Client: Which surface does my 89-residue minibinder cover on its target, a bacterial OsmC-like protein?

The target is: MSAESLKDTTTTVAPTKPPAKVSVAWDGEHRFDGTRQSGSPSIRMDASGKTGPSPVDTLLCALGACTGVDVVDILAKRRTPVEAFNVDIEGERFAGVPGRVTRIHLVYQIKGAGIEKEHALRAIELAVTKYCSVRDSLDPNMPITWELQLNA

The starting binder is: SPERKQRRTERRERRLKRRFRGDPNVDAAVNRVYNRAFDRTLDIVAELNLPLEDEFWDVFFDIYDRLLARLERFLASGGSAADVDPVLQ

Predicted starting complex, target first:
Amino acid sequence: MSAESLKDTTTTVAPTKPPAKVSVAWDGEHRFDGTRQSGSPSIRMDASGKTGPSPVDTLLCALGACTGVDVVDILAKRRTPVEAFNVDIEGERFAGVPGRVTRIHLVYQIKGAGIEKEHALRAIELAVTKYCSVRDSLDPNMPITWELQLNA
Amino acid sequence: SPERKQRRTERRERRLKRRFRGDPNVDAAVNRVYNRAFDRTLDIVAELNLPLEDEFWDVFFDIYDRLLARLERFLASGGSAADVDPVLQ
Repeated sequence: MSAESLKDTTTTVAPTKPPAKVSVAWDGEHRFDGTRQSGSPSIRMDASGKTGPSPVDTLLCALGACTGVDVVDILAKRRTPVEAFNVDIEGERFAGVPGRVTRIHLVYQIKGAGIEKEHALRAIELAVTKYCSVRDSLDPNMPITWELQLNA
Repeated sequence: SPERKQRRTERRERRLKRRFRGDPNVDAAVNRVYNRAFDRTLDIVAELNLPLEDEFWDVFFDIYDRLLARLERFLASGGSAADVDPVLQ
């Protein structure tokens, strides 16, 4: 029995996180509704952009929200919770096929009493470079840059 | 558990603030100690690839409790709450 086989048979702590499971249902033309299989409100996606964000747009939205969770949580742990949070995201696209996102820039817009610039920038850096599962699932060589507008 | 460490450390924080309540700088000094413990904890958990959940708090409250105890000794020995750099080293 190989070491690989022993590893398969002796898993004492199976994945501590359940797999993410979603369903994506076609709704005519280029419209798709995504839902969690356990039940949730849906996300409308539309490649035309007319009834909702494109699939590529939702990738950028996922990055923004995932890093945002970490930033909001870190700043709350510092006893300086955010009062308002927004992130504007631009993804450049390859002109050919497939038109993949080739670089991303995020502008974090944060308001909150007592939030120090250094603390917010550190939270963003940790979120983007270490803790965000969405970022970590993207091409590790993709250029991703950010900037902060604090209490502007 | 991080909850037990949290309760112990919060008791120390409250005791320290009561003991030195006549000093207008004590709240700021405690806040500086909190932030130093926070920064050290972020360094540790990020380096060790630890989650920002219970693992963060477990590390944090050990450090914060030690720094609070150090702050209390510093103030009790006549140190100034306006100048706590020696505590933060």

Consultant: It covers a mostly helical patch where the target's positively charged Lys77, Arg78, Arg79, Arg122 and Lys130 accompany hydrophobic Ile74, Leu126 and Tyr131. The binder's second helix and the following loop supply most contacts, helped by the first and third helices. All structures and outcomes here are computed, not measured.

Client: With the starting binder as the current lead, does p.Leu42Met with p.Ala46Gly tend to improve or spoil binding?

Consultant: It seems to do neither in the predictions, so neither substitution is kept. In the second helix, methionine retains leucine's contact with target Leu126 and trades Arg122 for Tyr131. Glycine preserves alanine's backbone hydrogen bond to target Lys130, although binder Leu50 loses its bond to target Tyr131.

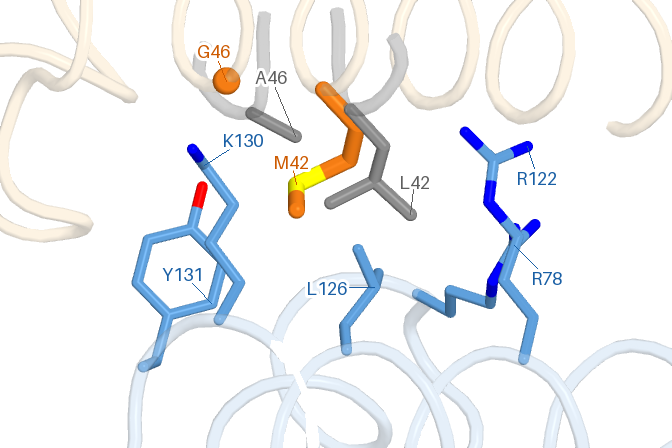
The substitutions p.Leu42Met and p.Ala46Gly, with old side chains gray, new ones orange, and target Arg78, Arg122, Leu126, Lys130 and Tyr131 blue. Only one of the repeated predictions is pictured each time, with dashes for its possible hydrogen bonds; the text follows the consensus of the predictions, so the two can differ.

Client: How does the p.Leu50Lys mutant compare with the current lead in affinity?

Consultant: Its predicted affinity falls short. This loop position keeps its backbone hydrogen bond to target Tyr131, so the contacts don't explain the drop. Extra positive charge may be unwelcome near such a basic surface.

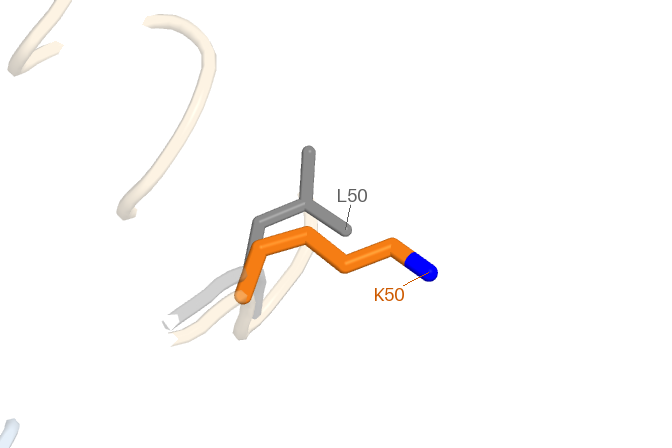
The p.Leu50Lys substitution, with no target residue near enough to draw.

Client: Say what p.Leu42Met with p.Leu52Trp does to the interaction.

Consultant: It greatly loosens the modelled interaction. Loop residue Leu52 rests against target Ile74 and Tyr131 and makes a backbone hydrogen bond to Lys77; tryptophan touches these residues but loses the bond. Binder Met42 and Asp39 also let go of target Arg122. Since methionine is tolerated in the earlier pair, I suspect tryptophan's bulk.

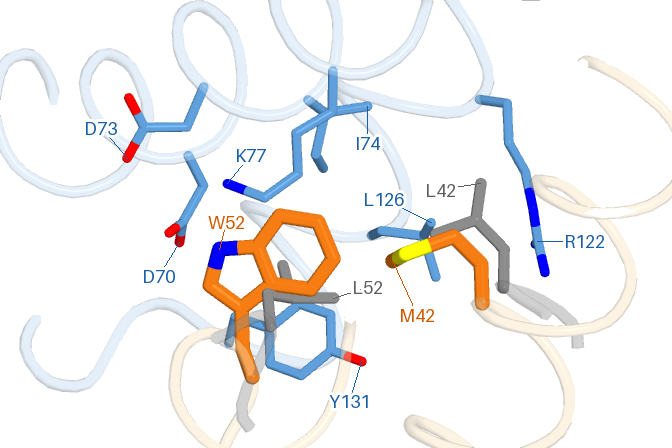
The substitutions p.Leu52Trp and p.Leu42Met near target Ile74, Lys77, Arg122, Leu126 and Tyr131.

Client: Does p.Glu13Gln with p.Tyr34Asn improve or spoil binding?

Consultant: It is predicted to spoil it badly. Glu13, in the binder's first helix, forms a salt bridge with target Arg79. Tyr34, in the second, lies against target Arg78 and Arg79 and hydrogen-bonds to the Lys77 backbone. Neither replacement holds a steady contact, plausibly because glutamine lacks the charge and asparagine the reach.

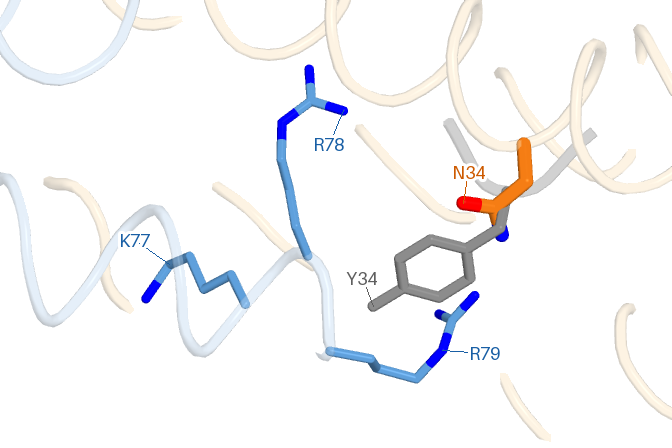
The p.Tyr34Asn substitution beside target Lys77, Arg78 and Arg79.

Client: How does p.Tyr34Thr with p.Phe56Trp compare with the current lead?

Consultant: It falls far short in predicted affinity. The mutant removes the Tyr34 ring and enlarges Phe56, which leans on target Lys77 from the third helix. The binder cannot be placed reliably, so I can't describe new contacts or divide the blame.

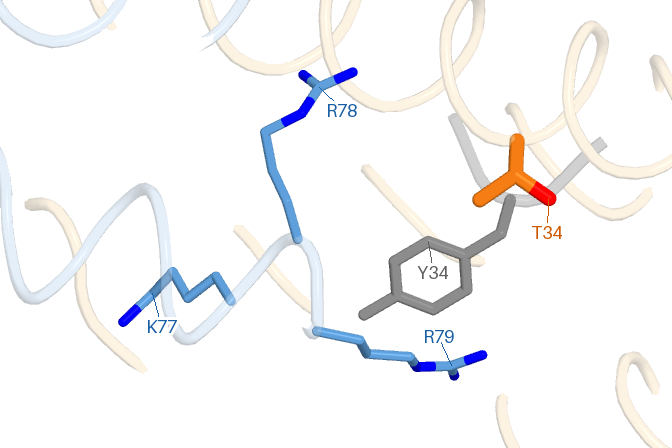
The p.Tyr34Thr substitution with target Lys77, Arg78 and Arg79.

Client: What do p.Asp43His and p.Tyr64Met together do to the interaction?

Consultant: They loosen it in the model. Second-helix Asp43 pairs with target Arg122, while third-helix Tyr64 only grazes target Arg79; neither replacement keeps a steady contact. Binder Asp39 and Leu42 also lose Arg122. Removing the acid is a likely cause, though it isn't tested alone.

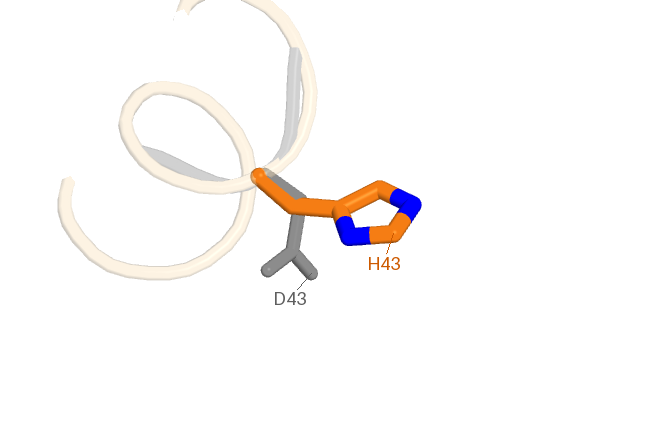
The p.Asp43His substitution, with the old binder overlaid on the new pose and no target residue close enough to show.

Client: Would p.Glu13Gln with p.Ala46Leu tend to help or spoil binding?

Consultant: It is expected to spoil it severely. Gln13 merely brushes target Arg79, without the salt bridge. Leu46 exchanges alanine's backbone hydrogen bond for packing against target Leu126, Lys130 and Tyr131, while binder Asp39, Leu42 and Asp43 all lose target Arg122. The larger side chain may prop the second helix away.

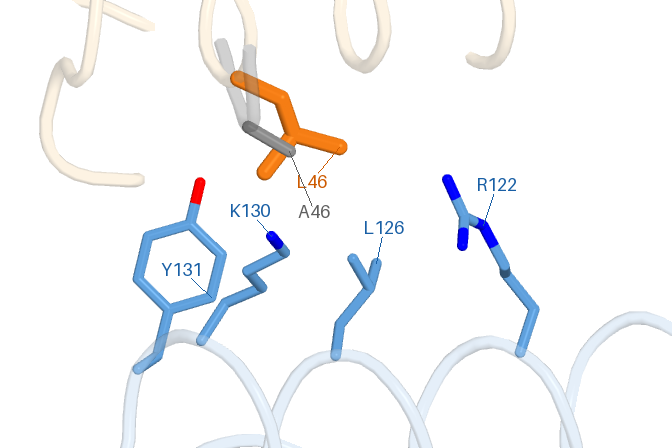
The p.Ala46Leu substitution among target Arg122, Leu126, Lys130 and Tyr131.

Client: Where does p.Glu13Met with p.Tyr34Met stand against the current lead?

Consultant: Far below it in computed affinity. Neither methionine steadily engages the target's Lys77 to Arg79 stretch, and binder Asp39 and Leu42 lose target Arg122. Flexible hydrophobic chains seem poor stand-ins for an acid and a hydrogen-bonding ring.

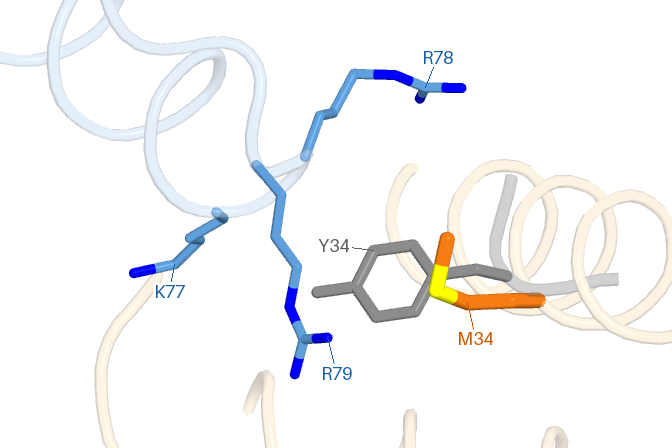
The p.Tyr34Met substitution next to target Lys77, Arg78 and Arg79.

Client: Tell me what p.Glu13Tyr with p.Tyr64Met does to the interaction.

Consultant: It loosens the predicted interaction sharply. Tyr13 touches and hydrogen-bonds to target Arg79, but the salt bridge is gone. Met64 loses tyrosine's faint contact with that arginine, and the binder shifts position. A neutral hydrogen bond may not make up for the lost charge pair.

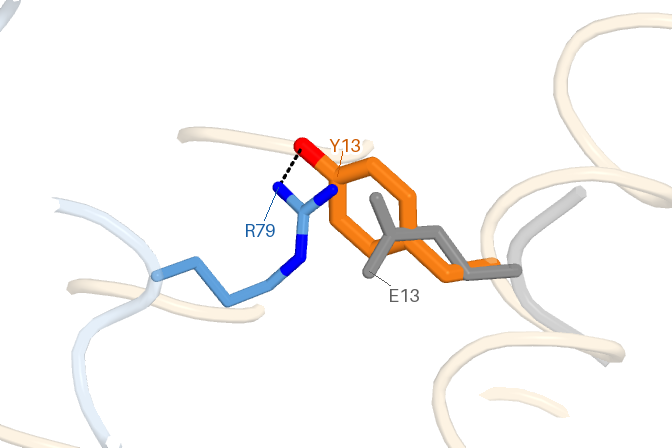
The p.Glu13Tyr substitution by target Arg79, with the old binder superimposed on the new pose.

Client: Is binding improved or spoiled by p.Glu13Met with p.Leu42Ala?

Consultant: Heavily spoiled, the predictions say. Met13 gives up the bridge to target Arg79, and Ala42 hardly reaches target Arg122 and Leu126, where leucine fits. The binder settles differently, perhaps because separate footholds weaken at once.

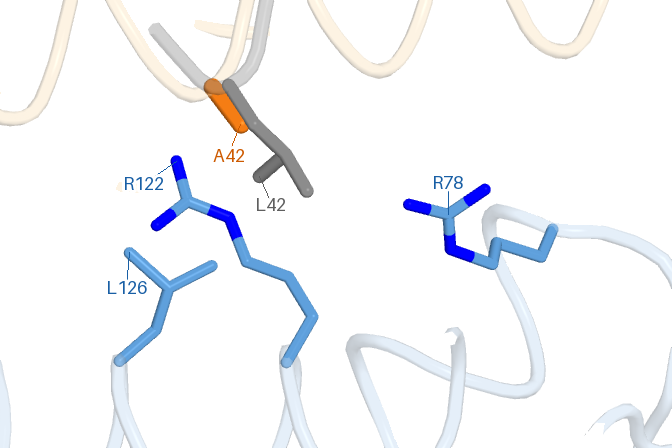
The p.Leu42Ala substitution facing target Arg78, Arg122 and Leu126.

Client: How does p.Leu42Phe with p.Leu52Ile compare in affinity?

Consultant: It is predicted to fall far short of the current lead. Phe42 keeps target Leu126 but trades Arg122 for Ile74. Ile52 keeps target Ile74 and Tyr131 and adds Asp70, yet loses the backbone bond to Lys77. Binder Ala46 loses its bond to target Lys130 too. Both replacements are hydrophobic, so shape probably matters here.

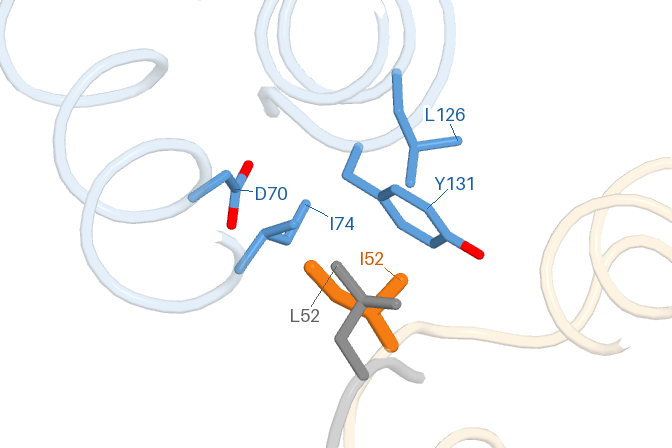
The p.Leu52Ile substitution with target Asp70, Ile74, Leu126 and Tyr131.

Client: What does p.Phe38Glu do to the interaction?

Consultant: Nothing notable; the modelled interaction holds, and the starting binder remains the current lead. Second-helix Phe38 lies across target Ile74, Lys77 and Arg78. Glutamate instead forms a salt bridge with Arg78 and a hydrogen bond to target His119. Binder Asn35 loses its hydrogen bond to Arg78, and binder Asp39 and Leu42 leave target Arg122, so gains and losses may cancel.

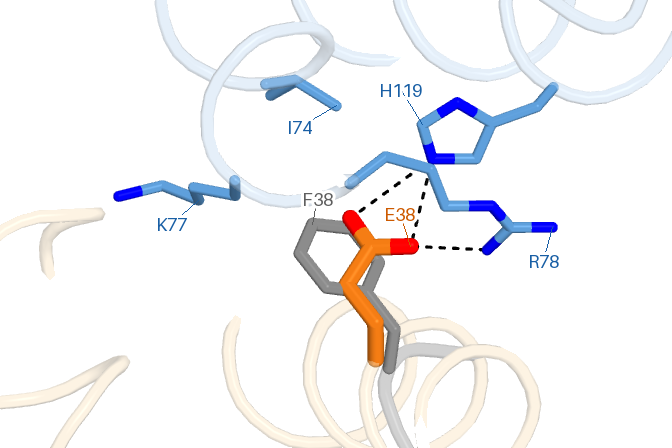
The p.Phe38Glu substitution near target Ile74, Lys77, Arg78 and His119.

Client: Does p.Pro2Tyr with p.Asn49Asp tend to improve or spoil binding?

Consultant: It tends to improve predicted binding, and this mutant becomes the current lead. In the loop, Asp49 turns asparagine's hydrogen bond to target Lys130 into a salt bridge, adding charge with little change in size. Position 2, in the first helix, has no steady target contact before or after. That points to Asp49, although the pair doesn't isolate it.

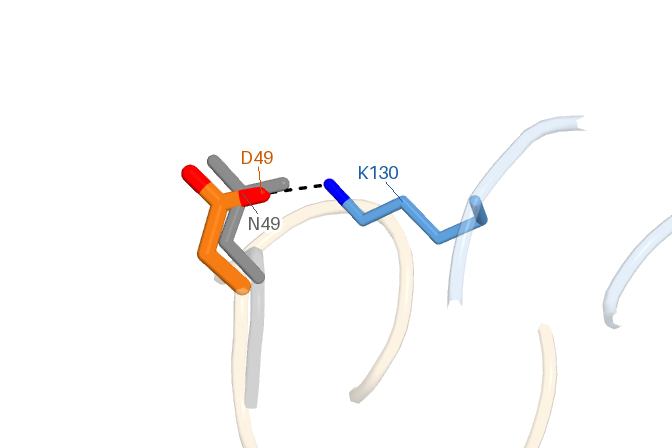
The p.Asn49Asp substitution opposite target Lys130.

Client: How does adding p.Phe38Val compare with that current lead?

Consultant: It outperforms it in predicted affinity and is carried forward. Valine keeps contact with target Arg78 and gives up the ring's contacts with Ile74 and Lys77. That loss doesn't explain a gain, but a compact side chain might let the second helix seat more comfortably.

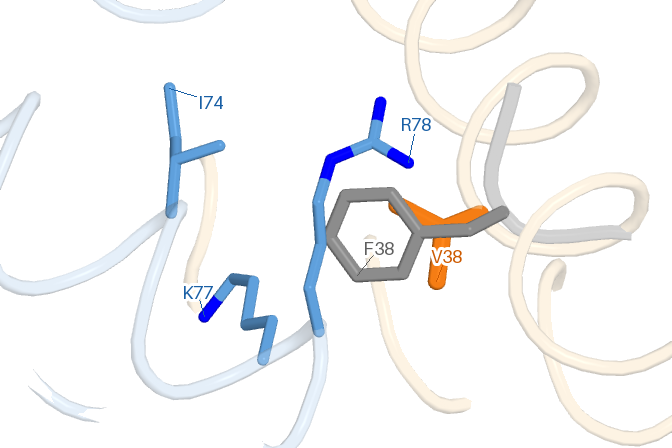
The p.Phe38Val substitution beside target Ile74, Lys77 and Arg78.

Client: Say what p.Asp39Glu with p.Leu42Phe does to the interaction.

Consultant: It greatly loosens the computed interaction relative to the current lead, so both are dropped. Glu39 keeps aspartate's salt bridge from the second helix to target Arg78. Phe42 spreads beyond target Leu126 onto Ile74 and Lys77, while binder Asn35 loses its hydrogen bond to target Arg78 and its contact with His119. Both mutants containing Phe42 fare poorly, suggesting crowding, though neither tests it alone.

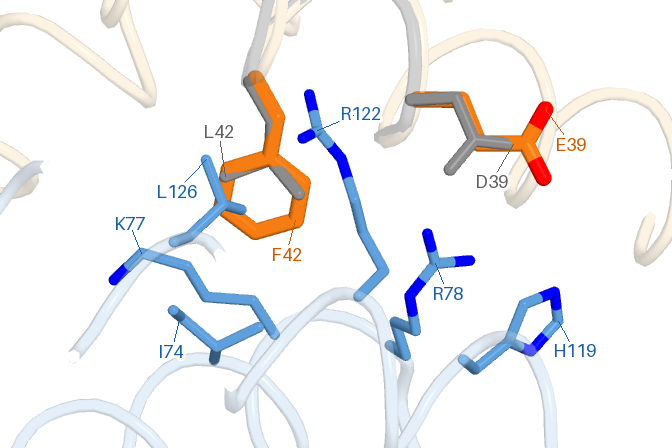
The substitutions p.Leu42Phe and p.Asp39Glu amid target Ile74, Lys77, Arg78, His119, Arg122 and Leu126.

Client: Which design comes out best overall?

Consultant: The one carrying p.Pro2Tyr, p.Phe38Val and p.Asn49Asp. It is predicted to bind far better than the start, with a confidently modelled interface.

Its sequence is: SYERKQRRTERRERRLKRRFRGDPNVDAAVNRVYNRAVDRTLDIVAELDLPLEDEFWDVFFDIYDRLLARLERFLASGGSAADVDPVLQ

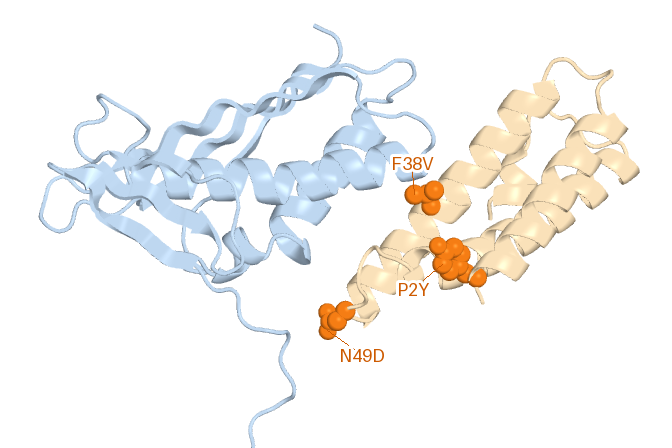
The whole final complex, with the target pale blue, the binder pale orange, and the side chains changed from the start as orange spheres.

Client: What does this target want from a binder?

Consultant: The predictions favor acids facing its basic residues: binder Glu13, Asp39, Asp43 and Asp49 against target Arg79, Arg78, Arg122 and Lys130, respectively. They also favor a hydrogen-bonding aromatic at binder position 34, leucine at 42 against target Leu126, and leucine at 52 against target Ile74 and Tyr131. At binder position 38, compact valine beats phenylalanine, while glutamate only matches the ring.

The best model keeps binder position 46 small, with backbone hydrogen bonds from that region to target Lys130 and Tyr131. It also retains binder Asn35 against target Arg78, and binder Phe56 and Trp57 against target Lys77.

The predictions disfavor removing the binder's acids at 13 or 43, replacing Tyr34, putting lysine at 50, using alanine or phenylalanine at 42, enlarging 46, or reshaping 52. Apart from the lysine, those warnings come from paired substitutions, so each position's share remains an inference.